Target, a bacterial glyoxalase/fosfomycin resistance/dioxygenase domain-containing protein: MYLGHFSVSLAVKDIRKSLTFYEALGFEKLDGDVEQNWLILKSGEAKIGLFQGMFEEDLLTFNPSDARALEKALKDKGIEPETGTSGDEGPAHFVLKDPDGRTILVDQF

Starting binder, a nanobody (VHH) of 115 residues: QLQLVESGGGLVQAGGSMRLSCAASRNVLLYKYGWHRQAPGKQRELVAKIFYKGTKYADSVKGRFTISRDNTKNTVYLQMNSLKVEDTAVYYCAASNVFYDWSYWGQGTQVTVSS

A model of the two together, with the target as the first chain:
Amino acid sequence: MYLGHFSVSLAVKDIRKSLTFYEALGFEKLDGDVEQNWLILKSGEAKIGLFQGMFEEDLLTFNPSDARALEKALKDKGIEPETGTSGDEGPAHFVLKDPDGRTILVDQF
Amino acid sequence: QLQLVESGGGLVQAGGSMRLSCAASRNVLLYKYGWHRQAPGKQRELVAKIFYKGTKYADSVKGRFTISRDNTKNTVYLQMNSLKVEDTAVYYCAASNVFYDWSYWGQGTQVTVSS
């Protein structure tokens, strides 16, 4: 089972303070605008998003090659998505909640 | 599957207005939307993009064009005012996860501005 590339979307209270912190760690701005309350940052292969006010809890994201196959395999193991895929082919996504209520987005392009 | 269908293009006189619509088949979390255009003999260029509370515009259209989104209809709009002949192009709706480059494209709609 391969979930694909990982990114995290962080719900932040003060995006300017967060930007300063992650820049000190070596992250660079890839997209977004502090005045618009969202930023995408990168450091090598690592990508993180900073979002002020869009949502209250952090989101985990995976980008697999076959979200529908993953969804089926997870259902066979008794893991039911909060929101499932649709259709038979092409891009798809589904949403999971982990046991602590964290949102996991599985998003196939 | 995310599908994008543009509508609203056509012929308009310079100085006029037109609104393009882009119907998205689903609402996908963390997706950005944008309008691009391609004039004859030119490369396709970003006209406007929207994500969350933010918009961004090409300098050539600032103050004249407005991108907006109706989340209840999963539709993105491009309001084009004070149209100029140089705005003549095929306009494409696009979408992608905000961490990545544009991955979904509509078929395009022709906008022709006559003098």
């Amino acid at each position: 089972m391969y979930l694909g590339h990982f990114s995290v979307s962080l719900a932040v209270k003060d995006i300017r303070k967060s930007l300063t912190f992650y820049e000190a760690l070596g992250f660079e701005k890839l997209d977004g605008d502090v005045e618009q309350n969202w930023l995408i940052l990168k450091s090598g292969e690592a990508k993180i998003g900073l979002f002020q006010g869009m949502f209250e809890e952090d989101l985990l994201t995976f980008n697999p090659s076959d979200a529908r196959a993953l969804e089926k395999a997870l259902k066979d193991k008794g893991i039911e998505p909060e929101t499932g895929t649709s259709g038979d082919e092409g891009p798809a996504h589904f949403v999971l909640k982990d046991p602590d209520g964290r949102t996991i987005l599985v998003d196939q392009f | 599957q995310l599908q994008l269908v543009e509508s609203g293009g056509g012929l308009v006189q310079a100085g006029g207005s037109m609104r393009l619509s882009c119907a998205a088949s689903r609402n996908v979390l963390l997706y950005k939307y944008g309008w691009h255009r391609q004039a004859p003999g030119k490369q396709r260029e970003l006209v406007a993009k929207i994500f969350y509370k933010g918009t961004k515009y090409a300098d050539s259209v600032k103050g004249r064009f407005t991108i907006s989104r109706d989340n209840t209809k999963n539709t993105v709009y491009l309001q084009m005012n004070s149209l100029k002949v140089e705005d003549t192009a095929v306009y494409y709706c696009a979408a992608s996860n905000v961490f990545y480059d544009w991955s979904y494209w509509g078929q395009g709609t022709q906008v022709t501005v006559s003098s």

The site lies mostly on the target's strands. The binder's CDR1 rests on target F51, M54, F55, L59, H93 and D107, while CDR2 meets target D31, Q36, W38, F51 and the loop around M54. CDR3 covers target S7, W38, I40 and K47 to G49, and reaches N63, P91, D107 and F109.

All structures and binding effects described here are computed, not measured. Numbering is sequential along each chain and follows no antibody scheme. Mutations are always in the binder, and each trial is compared with the template, the best design so far.

Trial 1. With Y to E at position 31 and Y to N at position 100, interaction with the target is predicted to be about the same. Y31 hydrogen-bonds to target D107, whereas E31 lies against target F109. Y100 hydrogen-bonds to target N63 and rests on F109, while N100 only grazes N63. New contacts may compensate: binder R26 forms a salt bridge with target D107, and binder Y104 reaches target F109. The template stays.

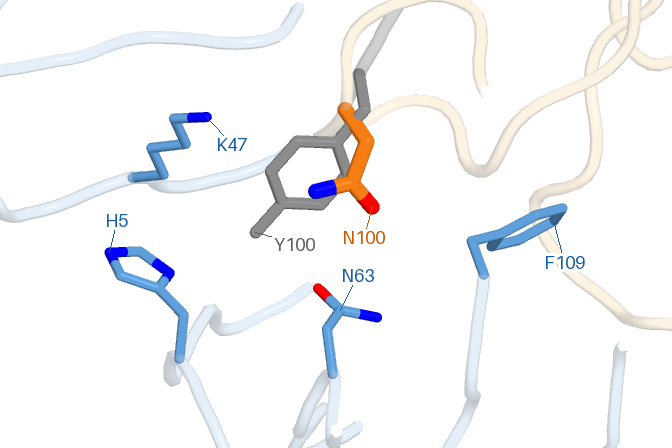
Y to N at position 100, with the old side chain gray, the new one orange, and target H5, K47, N63 and F109 blue. Throughout, dashed lines are the polar contacts of just the one model drawn; the discussion ignores those that don't recur across predictions.

Trial 2. The mutation is Y to L at position 52, and predicted binding worsens greatly. In CDR2, Y52 lies against target M54 and hydrogen-bonds to the backbone of target Q52, G53 and M54. The variant cannot be placed reliably on the target, which suggests that the ring, its hydroxyl or both help seat this loop.

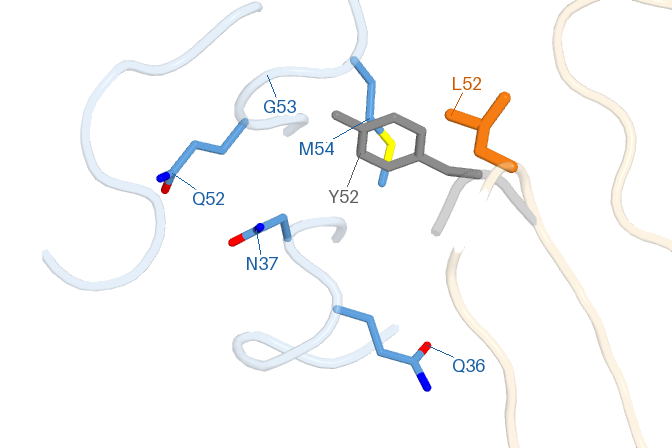
Y to L at position 52, beside target Q36, N37, Q52, G53 and M54.

Trial 3. G to V at position 54 with Y to D at position 100: a large predicted regression from the template. G54 only brushes target Q36, while Y100 engages target N63 and F109. No dependable binding arrangement emerges. A branched valine may fit the CDR2 loop poorly, but this trial cannot separate the two mutations.

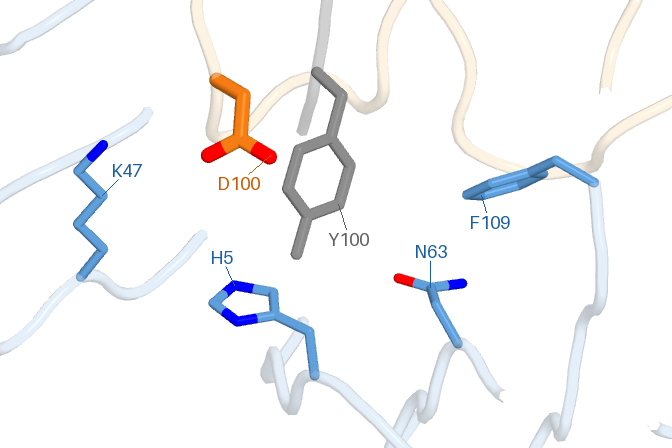
Y to D at position 100, near target H5, K47, N63 and F109.

Trial 4. With G to N at position 54, F to D at position 99 and Y to I at position 100, interaction is predicted to be strongly disfavoured. F99 sits among target S7, I40, K47, I48 and G49, and its backbone hydrogen-bonds to K47. Burying a charge there is probably costly, although the variant's placement is uncertain and the mutations near target Q36 and N63 could contribute.

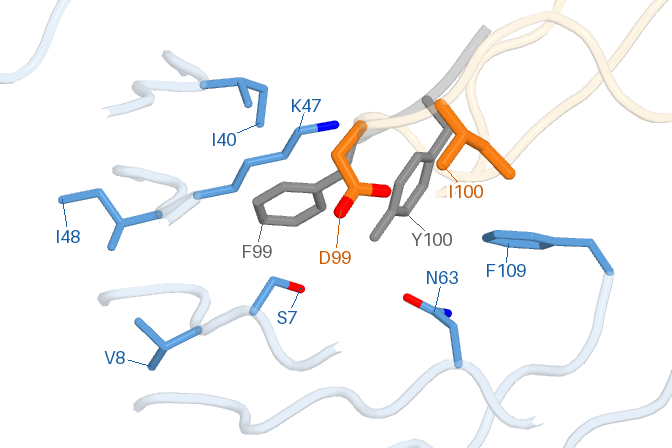
F to D at position 99 and Y to I at position 100, laid onto the template's pose, with target S7, I40, K47, N63 and F109.

Trial 5. The mutations are F to I at position 99 and Y to V at position 100, and modelled binding worsens sharply. Both CDR3 rings become smaller, branched side chains, and the binder finds no clear position. Hydrophobicity alone seems insufficient to replace the rings against target I40, K47 and F109.

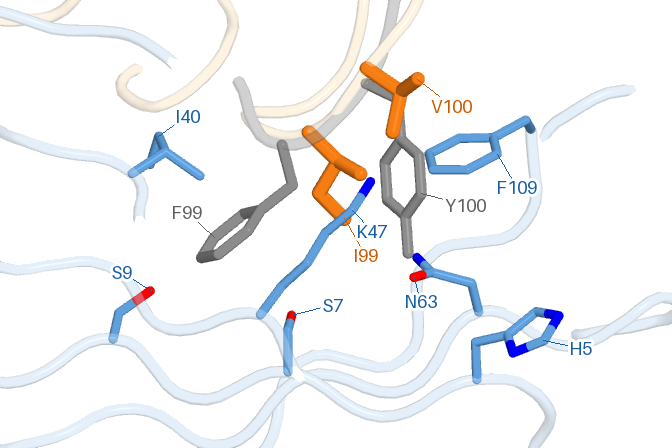
F to I at position 99 and Y to V at position 100, laid onto the template's pose, with target S7, I40, K47, N63 and F109.

Trial 6. N to D at position 97 with Y to F at position 100: essentially no predicted change from the template, which is kept. N97's hydrogen bond to target D107 gives way to two negative charges close together. F100 loses the hydrogen bond to target N63 but still lies against N63 and F109, and adds H5. Binder Y52 also gains contact with target N37 and W38, so extra packing may offset the poorer polar interactions.

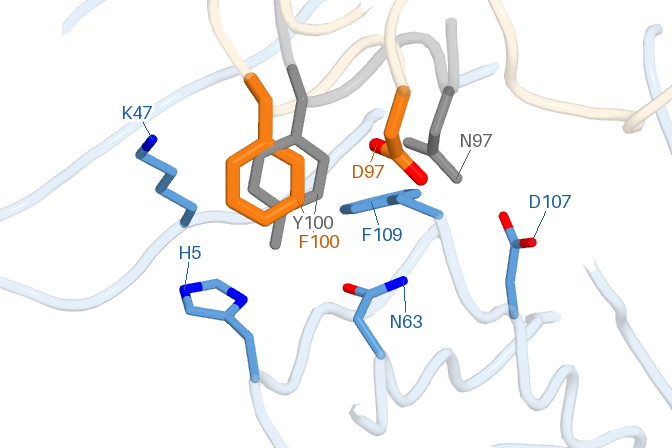
Y to F at position 100 and N to D at position 97, with target H5, K47, N63, D107 and F109.

Trial 7. With R to N at position 26, interaction is expected to be largely unaffected. R26, in CDR1, leans on target H93, and N26 leans on target P91 instead. The positive charge appears to add little in this template, which remains in place.

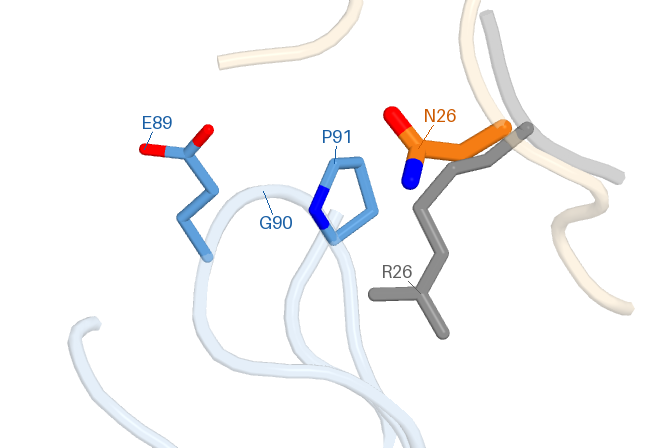
R to N at position 26, with the old binder laid onto the new pose beside target E89, G90 and P91.

Trial 8. The mutation is V to S at position 28, and predicted binding improves. V28 rests on target H93, whereas S28 just grazes target D107, which hardly explains the gain. Its neighbours shift, however: binder R26 reaches target P91, binder L29 moves from target L59 to M54 and F55, and binder L30 leaves target F51 and L59. A small polar residue may let CDR1 settle more comfortably. This variant becomes the template.

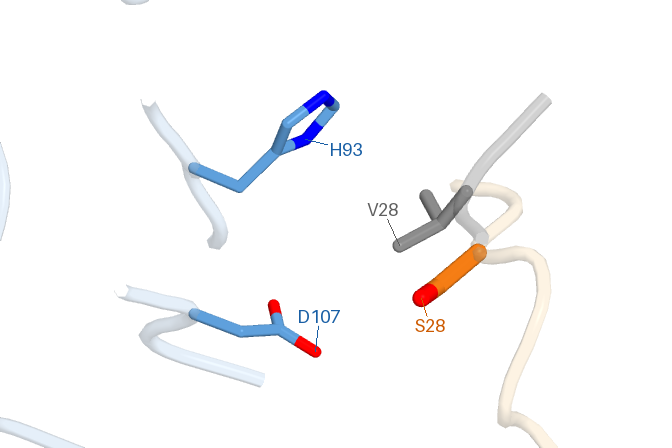
V to S at position 28, beside target H93 and D107.

Trial 9. K to S at position 32, K to L at position 56 and N to H at position 97: a large computed regression. In the current template, K32 forms a salt bridge with target D31, N97 touches target F109, and K56 has no consistent partner. The variant gives no trustworthy complex. Losing the charge pair is one plausible cause, though it is not isolated.

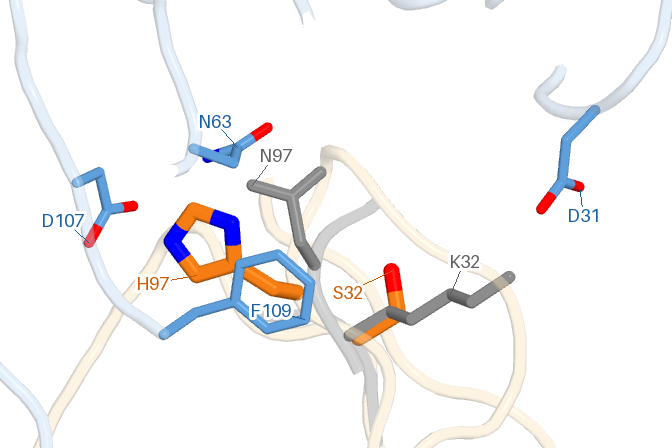
N to H at position 97 and K to S at position 32, laid onto the template's pose, with target D31, N63, D107 and F109.

Trial 10. With F to M at position 51, N to Q at position 97 and Y to H at position 100, interaction is predicted to be heavily disfavoured. Binder F51 nestles against target W38, F51 and M54, while N97 and Y100 both touch target F109. Flexible methionine may replace the ring poorly, but with both loops altered and no reliable pose, the cause stays open.

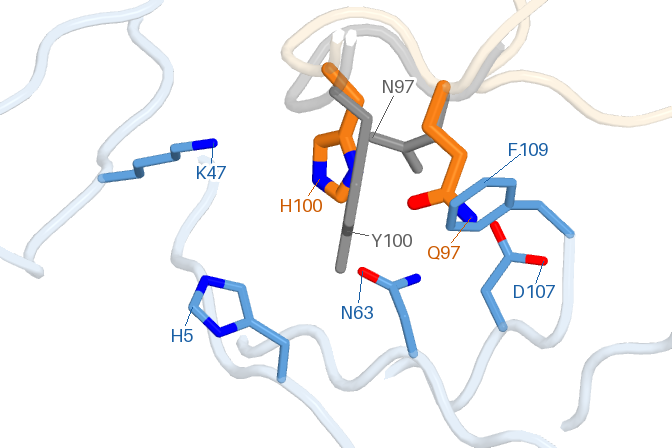
Y to H at position 100 and N to Q at position 97, laid onto the template's pose, with target H5, K47, N63, D107 and F109.

Trial 11. The mutations are K to R at position 32 and V to I at position 98, and modelled binding worsens. R32 keeps the salt bridge to target D31, and I98 keeps the contacts with target W38 and I40. Elsewhere, binder L29 loses target M54. The larger side chains may nudge CDR1 out of place, although their own contacts do not explain the decline.

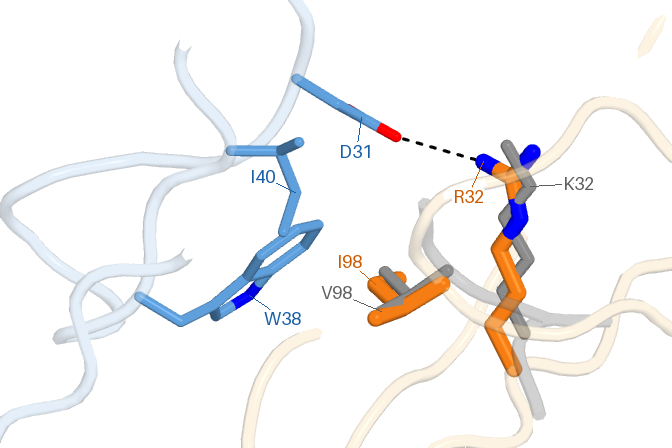
V to I at position 98 and K to R at position 32, with target D31, W38 and I40.

Trial 12. K to H at position 49 with F to S at position 99: a steep predicted drop from the template. Histidine, being mostly neutral, is a poor substitute in K49's salt bridge to target D31, and serine is too small to cover F99's patch around target I40 and I48. Either loss could explain why the variant lacks a well-defined pose.

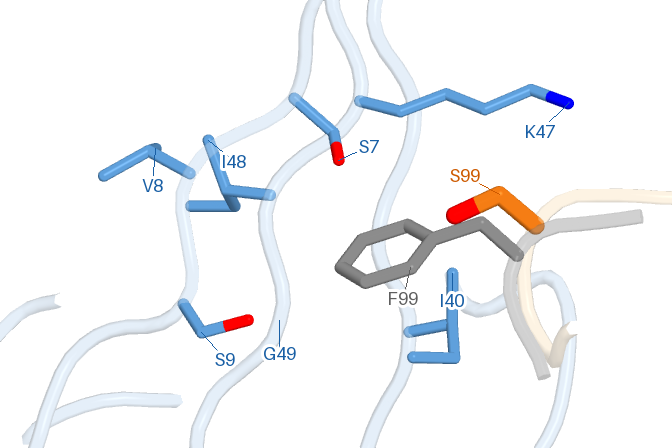
F to S at position 99, laid onto the template's pose, among target S7, I40, K47, I48 and G49.

Trial 13. With F to N at position 51, G to N at position 54 and Y to I at position 100, interaction is expected to be much weaker. The binder gives up one ring against target W38, F51 and M54 and another against target N63 and F109, while adding a side chain near target Q36. Its placement is unresolved. A small amide at position 51 probably suits those hydrophobic surroundings badly, though it is not tested alone.

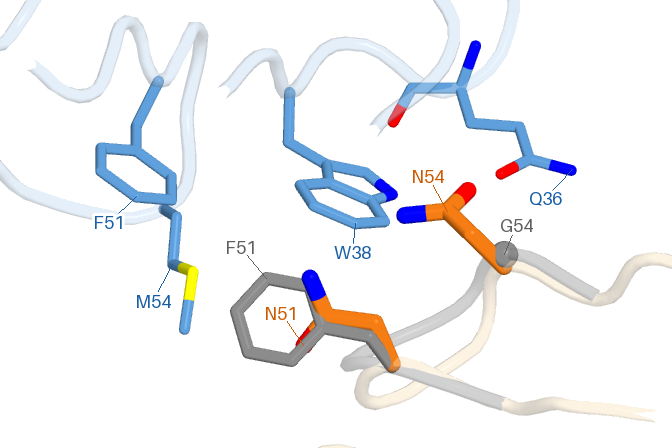
F to N at position 51 and G to N at position 54, laid onto the template's pose, with target Q36, W38, F51 and M54.

Trial 14. The mutations are S to L at position 96, N to W at position 97 and F to Y at position 99, and predicted binding worsens greatly. S96 skims target F109, N97 rests on it, and F99 occupies the patch by target S7 and I40. All three replacements are larger, so crowding in CDR3 may be why no convincing complex forms.

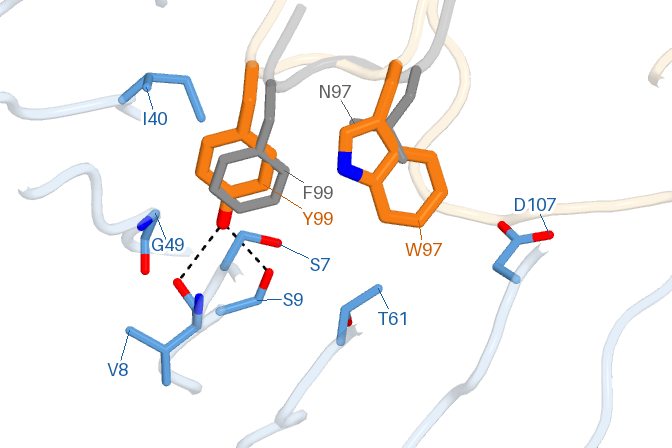
F to Y at position 99 and N to W at position 97, with target S7, I40, G49, T61 and D107.

Trial 15. Y to M at position 52, T to Q at position 55 and Y to L at position 100: a large modelled regression. M52 still touches target M54, and L100 still touches target N63 and F109. However, Y100's hydrogen bond to N63 disappears, as does the one from T55's backbone to target Q36. Keeping the same packing partners apparently does not make up for the lost rings and hydrogen bonds.

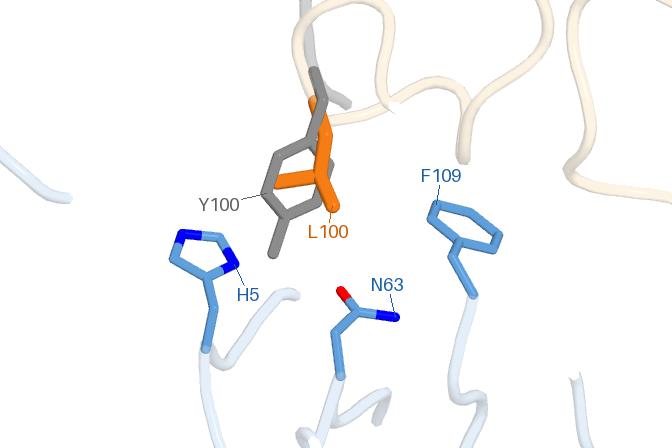
Y to L at position 100, beside target H5, N63 and F109.

Trial 16. With L to I at position 29 and G to N at position 54, interaction is predicted to be favoured. I29 keeps leucine's contacts with target M54 and F55. N54 lies against target Q36 and W38, where glycine scarcely reaches Q36. Binder R26 and Y31 also gain hydrogen bonds to target H93 and D107, respectively. The benefit may come from added CDR2 contact, a better seated CDR1 or both. Both mutations enter the template.

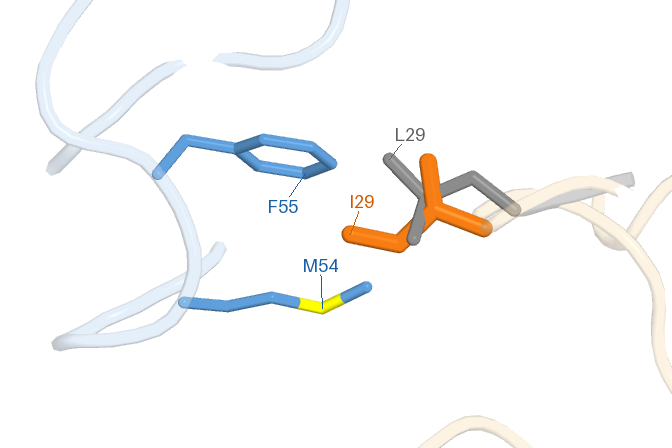
L to I at position 29, beside target M54 and F55.

Trial 17. The mutations are Y to L at position 31, S to A at position 96 and Y to D at position 100, and computed binding improves. D100 trades tyrosine's contacts with target N63 and F109 for a salt bridge to target K47. L31 stays on target F109 but loses the hydrogen bond to target D107, which binder S28 now supplies. A96 makes no lasting contact. Binder L2 and L30 reach target F109 and T61, respectively, while binder Y104 loses a hydrogen bond to the backbone of F109.

All three mutations join the template, and none can take sole credit. Since D100 also appears in trial 3, that loss may reflect V54 or the different template.

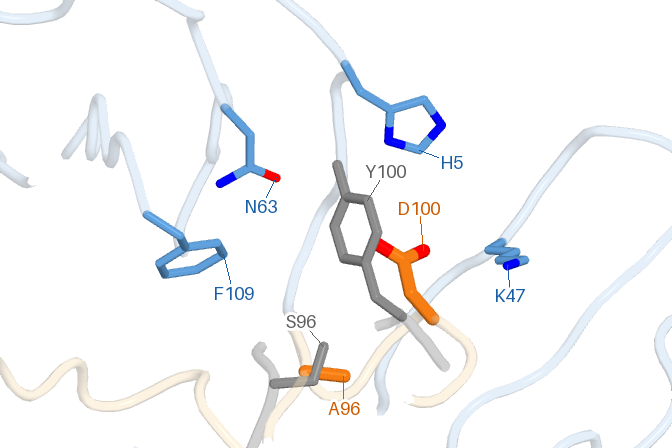
Y to D at position 100 and S to A at position 96, with target H5, K47, N63 and F109.

Trial 18. N to R at position 54: a predicted regression from the template. R54 retains the contacts with target Q36 and W38 and adds a hydrogen bond to the backbone of Q36, so the contacts do not account for the result. Confining a long, charged side chain may cost more than that bond returns. N54 stays.

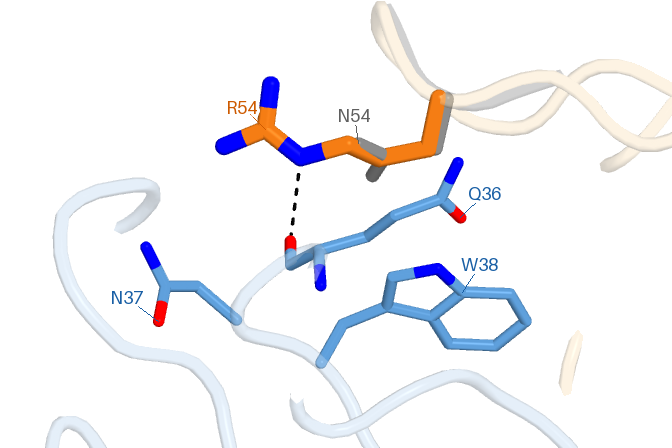
N to R at position 54, beside target Q36, N37 and W38.

The best design overall comes from trial 17 and is predicted to bind far better than the start. It carries V to S at position 28, L to I at position 29, Y to L at position 31, G to N at position 54, S to A at position 96 and Y to D at position 100.

Final binder: QLQLVESGGGLVQAGGSMRLSCAASRNSILLKYGWHRQAPGKQRELVAKIFYKNTKYADSVKGRFTISRDNTKNTVYLQMNSLKVEDTAVYYCAAANVFDDWSYWGQGTQVTVSS

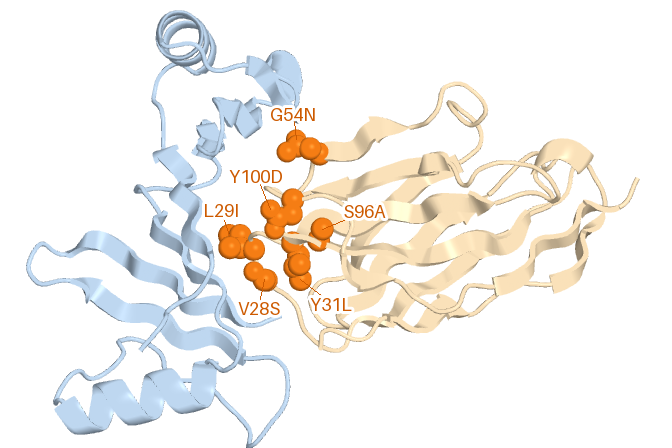
The whole final complex, with the target pale blue, the binder pale orange and the side chains that differ from the start as orange spheres.

Against this target, the predictions favour a set of aromatic anchors: binder Y52 on target M54, binder F51 against target W38, F51 and M54, and binder F99 among target S7, I40 and K47 to G49. Every variant replacing one of them fares far worse, although only Y52 is tested alone. Beside these, the preferred designs keep binder V98 on target W38 and I40, binder K32 and K49 paired with target D31, and the backbone of binder T55 bonded to target Q36.

In CDR1, the models favour a small polar residue at position 28 near target D107, followed by aliphatic residues at 29 to 31 covering target M54, F55, L59, T61 and F109. A modest amide suits position 54. Position 100 can take a ring against target N63 and F109 or, alongside L31 and A96, an aspartate facing target K47.

The predictions argue against replacing the anchors, placing arginine at position 54, and adding bulk at positions 96 to 99, though that last caution rests on combined mutations.